# Fitting a nanobody to the ribonuclease P protein

A surface that mixes charged and nonpolar side chains poses a chemical problem: a binder must cover the greasy parts without burying polar groups that have no partner. Our example is a largely helical site, bordered by loops, on the ribonuclease P protein component from Betaproteobacteria.

Target sequence: MISSKLPRESRLCGAANYTGRFAAKIRSGHFILLSRENSASIGRIGVSLSKKHIPLAVVRNRVRRQVKELFRTSDCLARSEDLVIRATKEIMKADLVAIKLELTQLWSQRKK

Starting nanobody (VHH): QVQLQESGGGLVQPGGSLRLSCAASGSTFSRSIFGWYRQVPGKERELVATIRRDGYPVFADSARGRFTISRGNAKNTVYLQMNNLKPEDTAVYYCWSSIDLRGVIETWGQGTQVTVSS

This is the structural model for those sequences.
């Protein structure tokens, strides 16, 4: 049985989250989804969550988990594409119910 | 802490529309997020829609495209406009709020019945 965990090579680290040209940008109320083609044979995901917008680690970790789940359960691994989710507004613990729905809705918009 | 009072429920024919209102009392309206849940007897409450402090709305799949949510900050009121209603929308609708103070505090209204005639 193939593991449901996210492969390590599919994670964008450090500078890759913030450098280079992105071909597409889709916004929601509190996030931006950025995409670009890559030269790797696998899709990659990065999550940019600043302490300025999201002070509590428990909230940042919940958002990361939700994004990773969306990435893992989609066809993104089979595509040669980098995806970055960036928080653009304050997110607090009380917001988490709404954030789950927002991320799901944003993710559904990433394809035409 | 806020108190929530729903109104606007009732009986409507399939394909019809209703507008639910949720009057919030208390000084924390502008800092709160709001939403609507609904509950069919014997089942758990399900989230229908939320609206953030800045007015950003998010909907459950069952509501997307048919419902809209808004907040009138001058009247401390949240609205759920429900269009193209179906028998499956029959439920008690609850206004809900959430705020970060000294921890997360959730508040629920008493509920208002929506019945879509069969």
């Amino acid at each position: 049985m193939i593991s449901s965990k996210l492969p390590r090579e599919s994670r964008l680290c450090g500078a890759a989250n913030y450098t280079g040209r992105f071909a597409a940008k889709i916004r929601s109320g509190h996030f931006i989804l950025l995409s670009r083609e890559n030269s790797a044979s696998i899709g990659r995901i990065g999550v940019s969550l600043s302490k300025k917008h999201i002070p509590l680690a428990v909230v940042r970790n919940r958002v990361r988990r939700q994004v990773k789940e969306l990435f893992r359960t989609s066809d993104c691994l089979a595509r040669s594409e980098d995806l970055v989710i960036r928080a653009t507004k304050e997110i607090m613990k009380a917001d988490l119910v709404a954030i789950k729905l927002e991320l799901t809705q944003l993710w559904s918009q990433r394809k035409k | 802490q806020v108190q929530l009072q729903e109104s606007g429920g009732g009986l409507v024919q399939p394909g019809g529309s209703l507008r639910l209102s949720c009057a919030a009392s208390g000084s924390t309206f502008s800092r709160s997020i709001f939403g609507w849940y609904r509950q069919v007897p014997g089942k758990e409450r399900e989230l229908v829609a939320t609206i953030r402090r800045d007015g950003y709305p998010v909907f459950a799949d069952s509501a997307r495209g048919r419902f809209t949510i808004s907040r009138g900050n001058a009247k401390n009121t949240v609205y759920l406009q429900m269009n193209n209603l179906k028998p499956e929308d029959t439920a008690v609708y609850y206004c809900w709020s959430s705020i970060d103070l000294r921890g997360v505090i959730e508040t629920w209204g008493q509920g208002t019945q929506v019945t879509v005639s069969s």

Numbering runs sequentially along each chain and follows no antibody scheme. All structures and binding outcomes here are computational estimates, and none has been measured.

Initially, the binder's CDR2 loop meets target S28 to H30 and the helix bearing A98 and E102, while CDR3 meets target K93 and A94. A script chooses the swaps, which are always in the binder. Each variant is compared with the reference, the best design so far.

## Variant 1

Y56K+V58K+F59A+D100S sharply reduces predicted binding. In the reference, binder Y56 lies against target S28, G29, H30 and E102, and V58 against target L101 and E102. Lysines may cover these surfaces poorly, despite the nearby glutamate. The swaps also remove F59's light contact and D100's carboxylate. The variant has no reliable pose, so its new contacts are unknown.

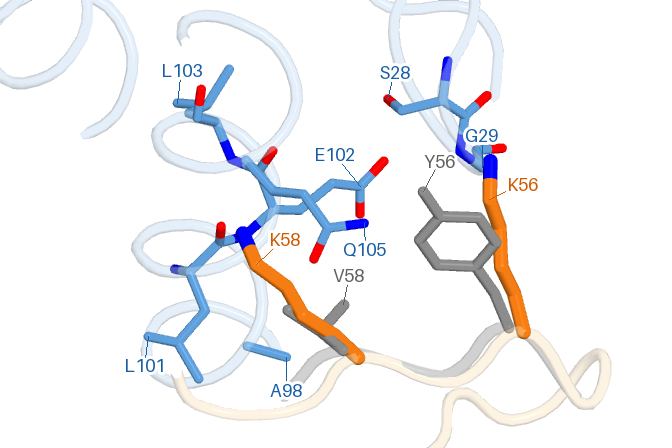
V58K and Y56K laid onto the reference pose near target S28, G29, L101 and E102, with old side chains gray, new ones orange and target residues blue. Here and below, any dashes link polar atoms that lie close in one sampled model; the text goes by what most predictions agree on, which may be fewer bonds.

## Variant 2

With D54T+Y56F+D100N, predicted affinity decreases steeply. These modest swaps remove the charge that pairs binder D54 with target K89 and the hydroxyl of Y56. They also neutralize D100, which hydrogen-bonds to the backbone of target K93 and A94. Polar losses may add up, but no dependable complex shows which matters.

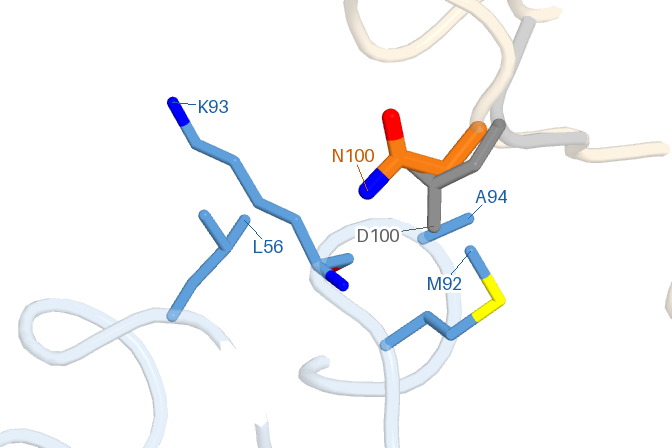
D100N overlaid on the reference pose, beside target M92, K93 and A94.

## Variant 3

Predicted binding is greatly reduced by R53H+S98N+V104Y. Binder R53 only grazes target E90, whereas S98 hydrogen-bonds to the backbone of target A94 and V104 rests against K93 and A94. The variant cannot be placed reliably, though crowding from larger side chains near A94 is plausible.

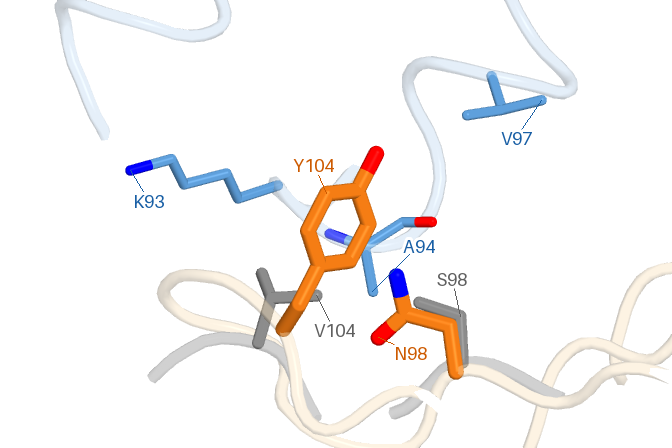
V104Y and S98N overlaid on the reference pose, near target K93, A94 and V97.

## Variant 4

R52H+R53V+V104L brings a large decrease in predicted affinity. Binder R52 hydrogen-bonds to target H30 and forms salt bridges with D95 and E102. Shorter, mostly neutral histidine is unlikely to reproduce that network. The pose is uncertain, however, and the other swaps may contribute.

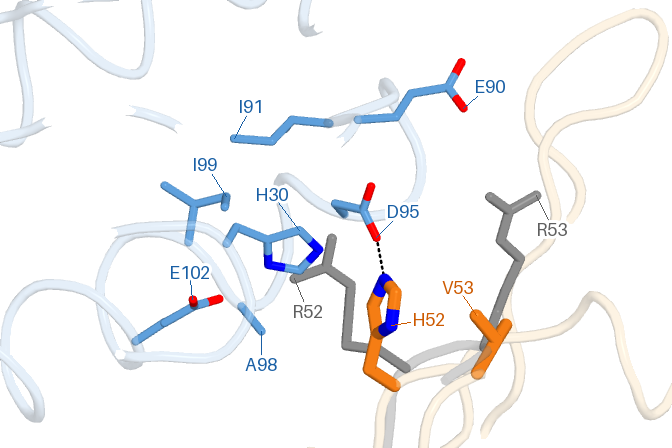
R52H and R53V with target H30, E90, D95 and E102.

## Variant 5

For T50F+F59K+D100W, predicted binding is much reduced, with no trustworthy pose. Binder T50 sits against target A98, and D100 against the backbone at target K93 and A94. Large rings may not fit such close quarters. F59K also puts a charge near nonpolar target L101.

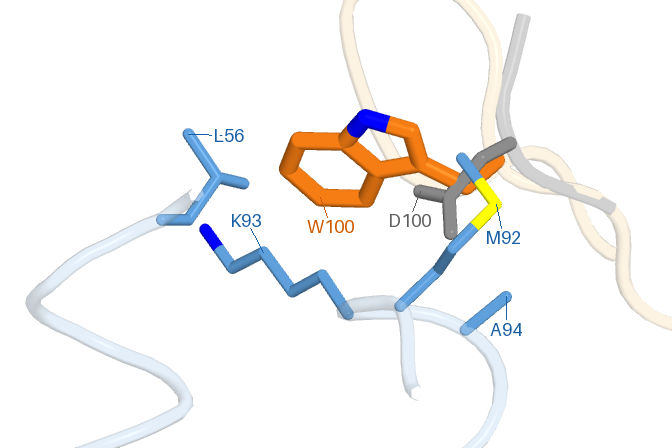
D100W overlaid on the reference pose, next to target M92, K93 and A94.

## Variant 6

I33T+D54G+F59S+I99G decreases predicted affinity, though the variant retains a defined pose. Binder positions 33, 59 and 99 touch the target lightly both before and after, while G54 gives up the salt bridge to target K89.

Elsewhere, binder Y56 loses its hydrogen bond to the target G29 backbone, and D100 loses its hold on target K93. New contacts from binder L47 to target V97 and from V58 to Q105 apparently do not compensate. Swaps can thus disturb contacts made by unchanged residues.

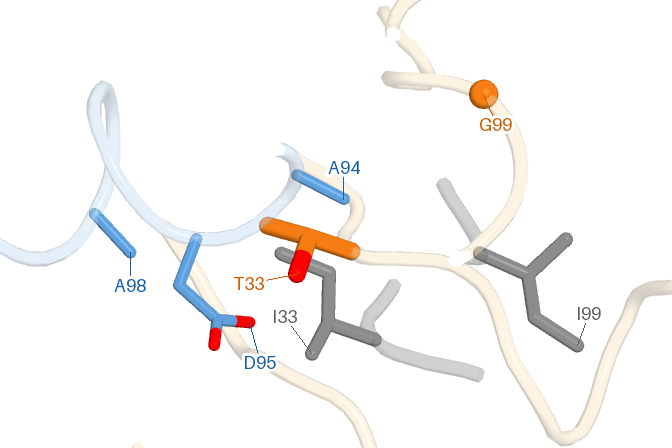
I33T and I99G near target A94, D95 and A98.

## Variant 7

Predicted affinity decreases markedly with R52I+Y56K+S98L. Isoleucine cannot form R52's salt bridges, lysine lacks Y56's flat face, and leucine lacks the hydroxyl that probably links S98 to the target A94 backbone. Any of these could explain why no credible complex emerges.

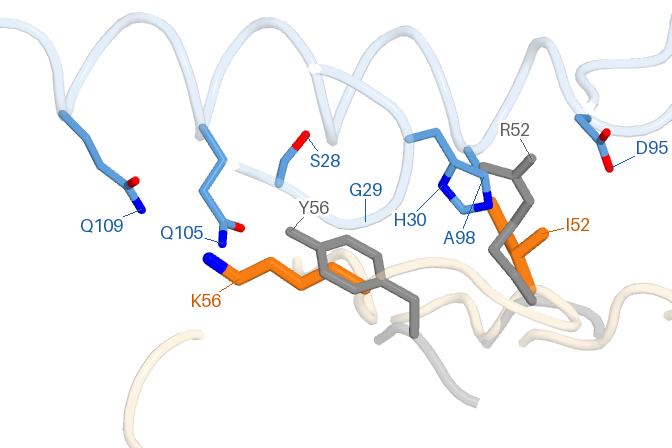
R52I and Y56K overlaid on the reference pose, near target S28, G29, H30 and D95.

## Variant 8

D54Q+V58Y+D100Y leaves predicted binding greatly reduced and the pose unresolved. Glutamine cannot keep the ion pair with target K89. The tyrosines add bulk where binder V58 meets target L101 and E102 and where D100 meets the target backbone, so poor fit is a possible cause.

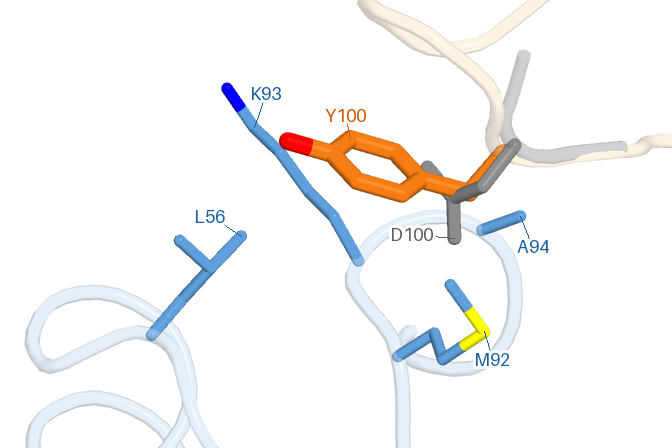
D100Y overlaid on the reference pose, alongside target M92, K93 and A94.

## Variant 9

I33L+F59Y+W96L improves predicted binding. Binder I33 only brushes target A94 and D95, but L33 settles against V97, a suitable nonpolar partner. L96 gives up tryptophan's faint contact with that valine, and Y59 stays in light touch with target L101 and Q105. Binder D54 also gains a hydrogen bond to target H30.

Better coverage of V97 may help, although no swap is tested alone. All three carry forward in the new reference.

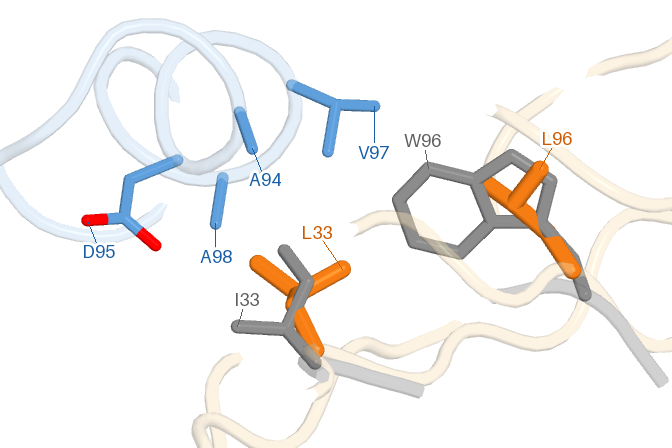
I33L and W96L near target A94, D95, V97 and A98.

## Variant 10

With V58H+S98Y+V104Y, predicted affinity decreases sharply. Rings replace compact side chains against target L101 and E102, and around target K93 and A94. No reliable pose results. As in variant 3, enlarging binder positions 98 and 104 may obstruct the approach to A94.

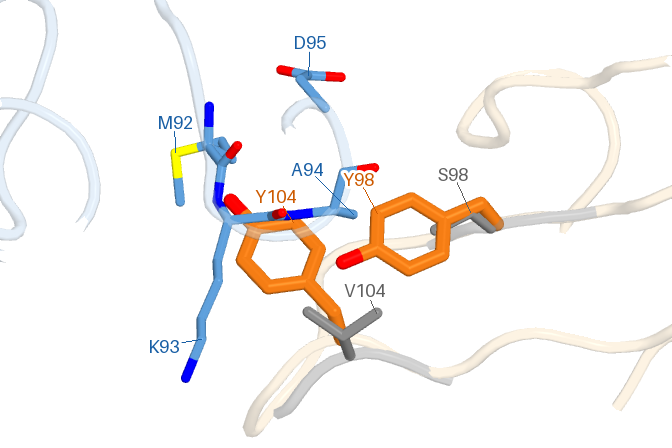
V104Y and S98Y overlaid on the reference pose, by target M92, K93, A94 and D95.

## Variant 11

Predicted binding is heavily reduced for Y56M+I99L+D100R+V104I, whose placement is uncertain. Methionine removes the ring lying along target S28 to H30. Arginine reverses the charge of binder D100 beside target K93, which may cause repulsion. The conservative swaps at 99 and 104, both near target A94, cannot be judged separately.

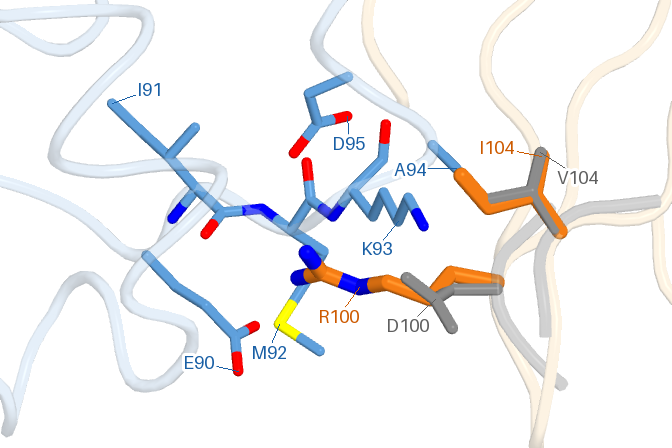
D100R and V104I overlaid on the reference pose, near target M92, K93, A94 and D95.

## Variant 12

L33I+D54E+Y59G produces a steep decrease in predicted affinity. It reverts the leucine touching target V97, lengthens the acid that engages target H30 and K89, and removes the side chain at binder 59. The old contacts do not readily explain so large a loss, and there is no dependable new pose to inspect.

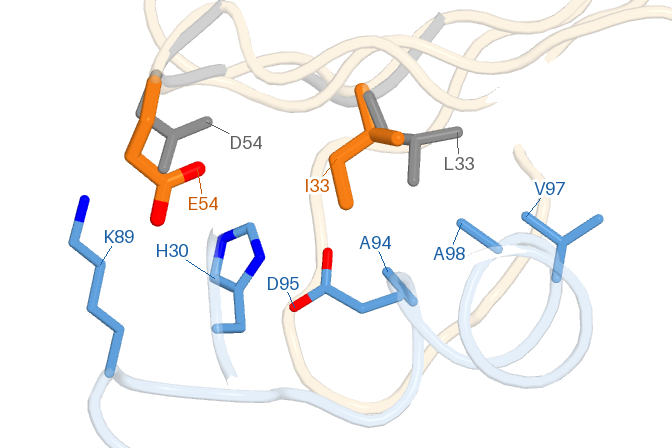
L33I and D54E overlaid on the reference pose, with target H30, K89 and V97.

## Variant 13

T50S+R52K+S98F+V104T strongly reduces predicted binding, leaving no convincing complex. Lysine keeps R52's charge but lacks its flat group, which lies against target H30 and D95. Serine and threonine offer less nonpolar surface to target A98 and A94, respectively, while F98 has no side-chain hydrogen-bonding group. The damage may be shared.

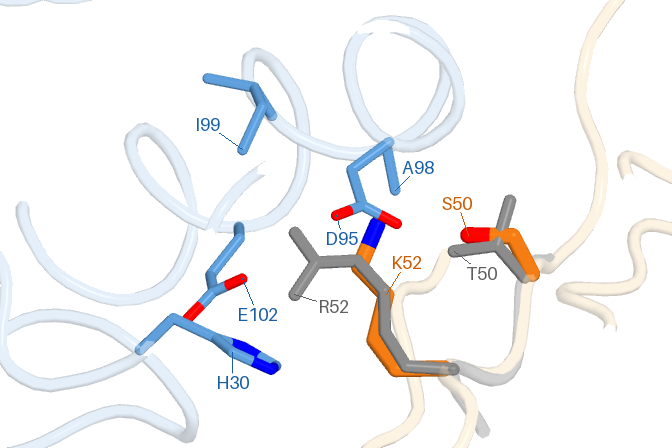
R52K and T50S overlaid on the reference pose, near target H30, D95, A98 and E102.

## Variant 14

Predicted affinity decreases greatly with R52H+V58R+Y59I. Histidine again probably forfeits the salt bridge from binder 52 to target E102. R58 might in principle pair with that glutamate, but it replaces a valine suited to target L101. Isoleucine alters only a marginal contact. With the pose unresolved, these remain inferences.

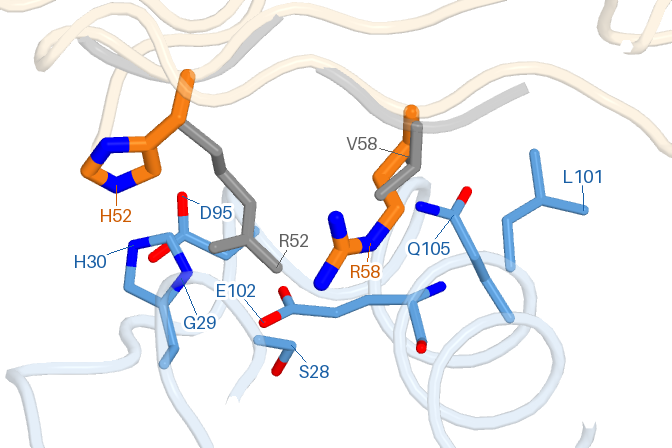
V58R and R52H overlaid on the reference pose, near target H30, L101 and E102.

## Variant 15

For R52E+D54Y+V58H+S98L, predicted binding is severely reduced and the pose unreliable. Glutamate at binder 52 would face acidic target D95 and E102, making repulsion likely. The other swaps remove the acid paired with target K89, the valine against L101 and the serine bonded to A94.

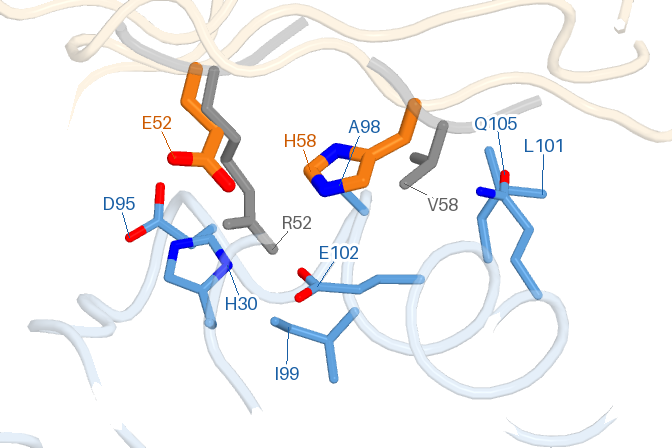
R52E and V58H with target H30, D95, L101 and E102.

## Variant 16

With R52Y+D54G+Y59W, predicted affinity increases. Binder Y52 lies against target H30, D95, A98 and E102, and a hydrogen bond to E102 replaces the salt bridge. A broad ring plausibly suits this partly nonpolar patch. W59 hydrogen-bonds through its backbone to target Q105.

The gain comes despite G54 losing target H30 and K89, binder Y56 losing H30, and binder D100 losing A94. D54G also appears in variant 6, so its effect alone is unclear, but the K89 salt bridge is evidently dispensable here. This variant becomes the reference.

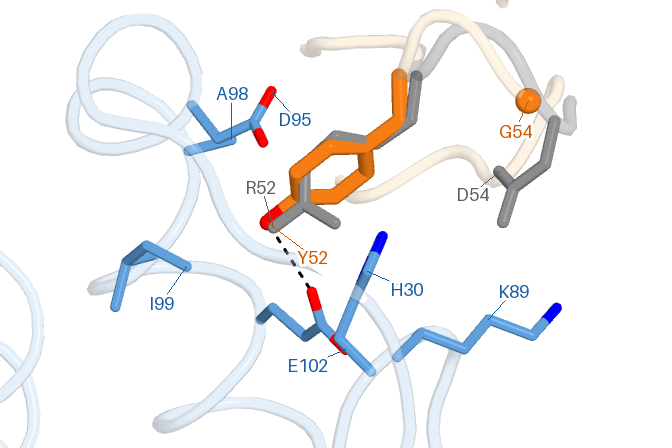
R52Y and D54G among target H30, K89, D95, A98 and E102.

## Variant 17

Y52G+R53E+Y56H+D100G reduces predicted binding drastically. In the current reference, binder R53 forms salt bridges with target E90 and D95, so glutamate would probably be repelled. The glycines remove the ring over target A98 and the side chain against M92, while histidine shrinks the ring beside G29. No reliable pose remains.

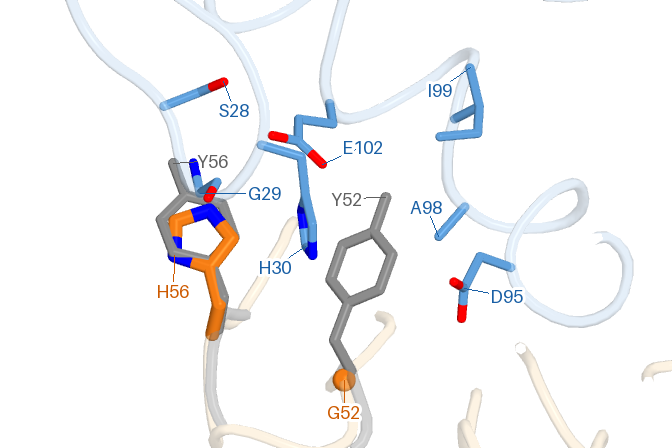
Y52G and Y56H overlaid on the reference pose, near target G29, H30, D95 and A98.

## Variant 18

Predicted binding is improved by Y52F+W59F+L96W+D100Q. Binder F52 loses contact with target E102 but keeps H30, D95 and A98 and adds I99. This suggests that the ring matters more than the hydroxyl. Q100 keeps the contacts with target M92 and K93 and restores the hydrogen bond to the A94 backbone, perhaps through its longer reach.

F59 retains the backbone bond to target Q105, and W96, like L96, touches target V97. Binder V58 gains Q105, while L33 loses V97 and R53 loses E90. The four swaps share the credit, and all are kept.

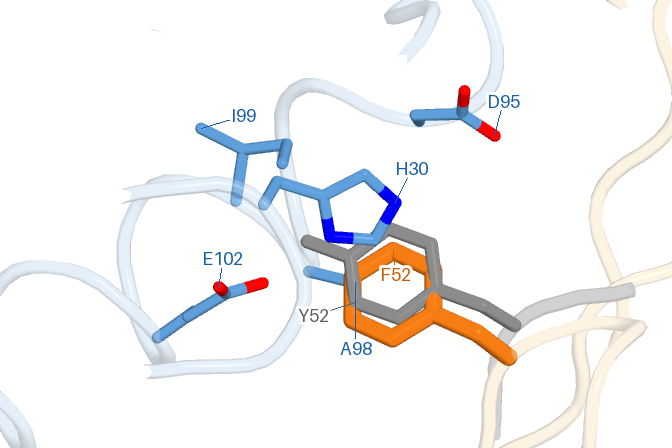
Y52F with target H30, D95, A98, I99 and E102.

## What the predictions favor

Variant 18 is the best design overall, with a confidently modelled interface and predicted binding greatly improved over the start. Positions 59 and 96 have returned to their original residues, so the net change is I33L+R52F+D54G+D100Q.

Final sequence: QVQLQESGGGLVQPGGSLRLSCAASGSTFSRSLFGWYRQVPGKERELVATIFRGGYPVFADSARGRFTISRGNAKNTVYLQMNNLKPEDTAVYYCWSSIQLRGVIETWGQGTQVTVSS

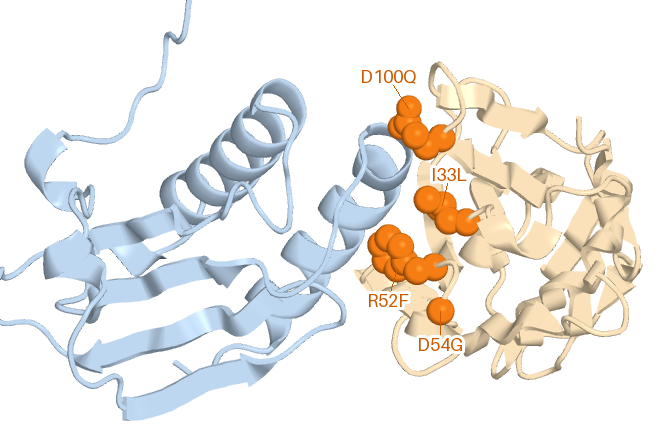
The final complex, with the target pale blue, the binder pale orange and side chains that differ from the start as orange spheres.

Along the target helix, the predictions favor nonpolar coverage. Binder 52 takes phenylalanine or tyrosine over target H30, D95 and A98, with compact T50 also against A98. Binder L47 and V58 cover target L101, W96 meets V97, and L33 lies against D95. Binder R53 supplies a positive partner for that aspartate.

Around this center, they favor hydrogen bonds involving backbone. Binder Y56 engages target G29, small S98 engages A94, and Q100 reaches K93 and A94, with V104 alongside. The bond to target Q105 uses binder 59's own backbone, and every reference has an aromatic residue there.

The predictions argue against acids at binder 52 or 53, bulk at 50, 98 or 104, charges or rings at 58, large rings or arginine at 100, and replacing Y56. Since every swap comes in a group, treat these as warnings drawn from combinations, with no single swap proven responsible.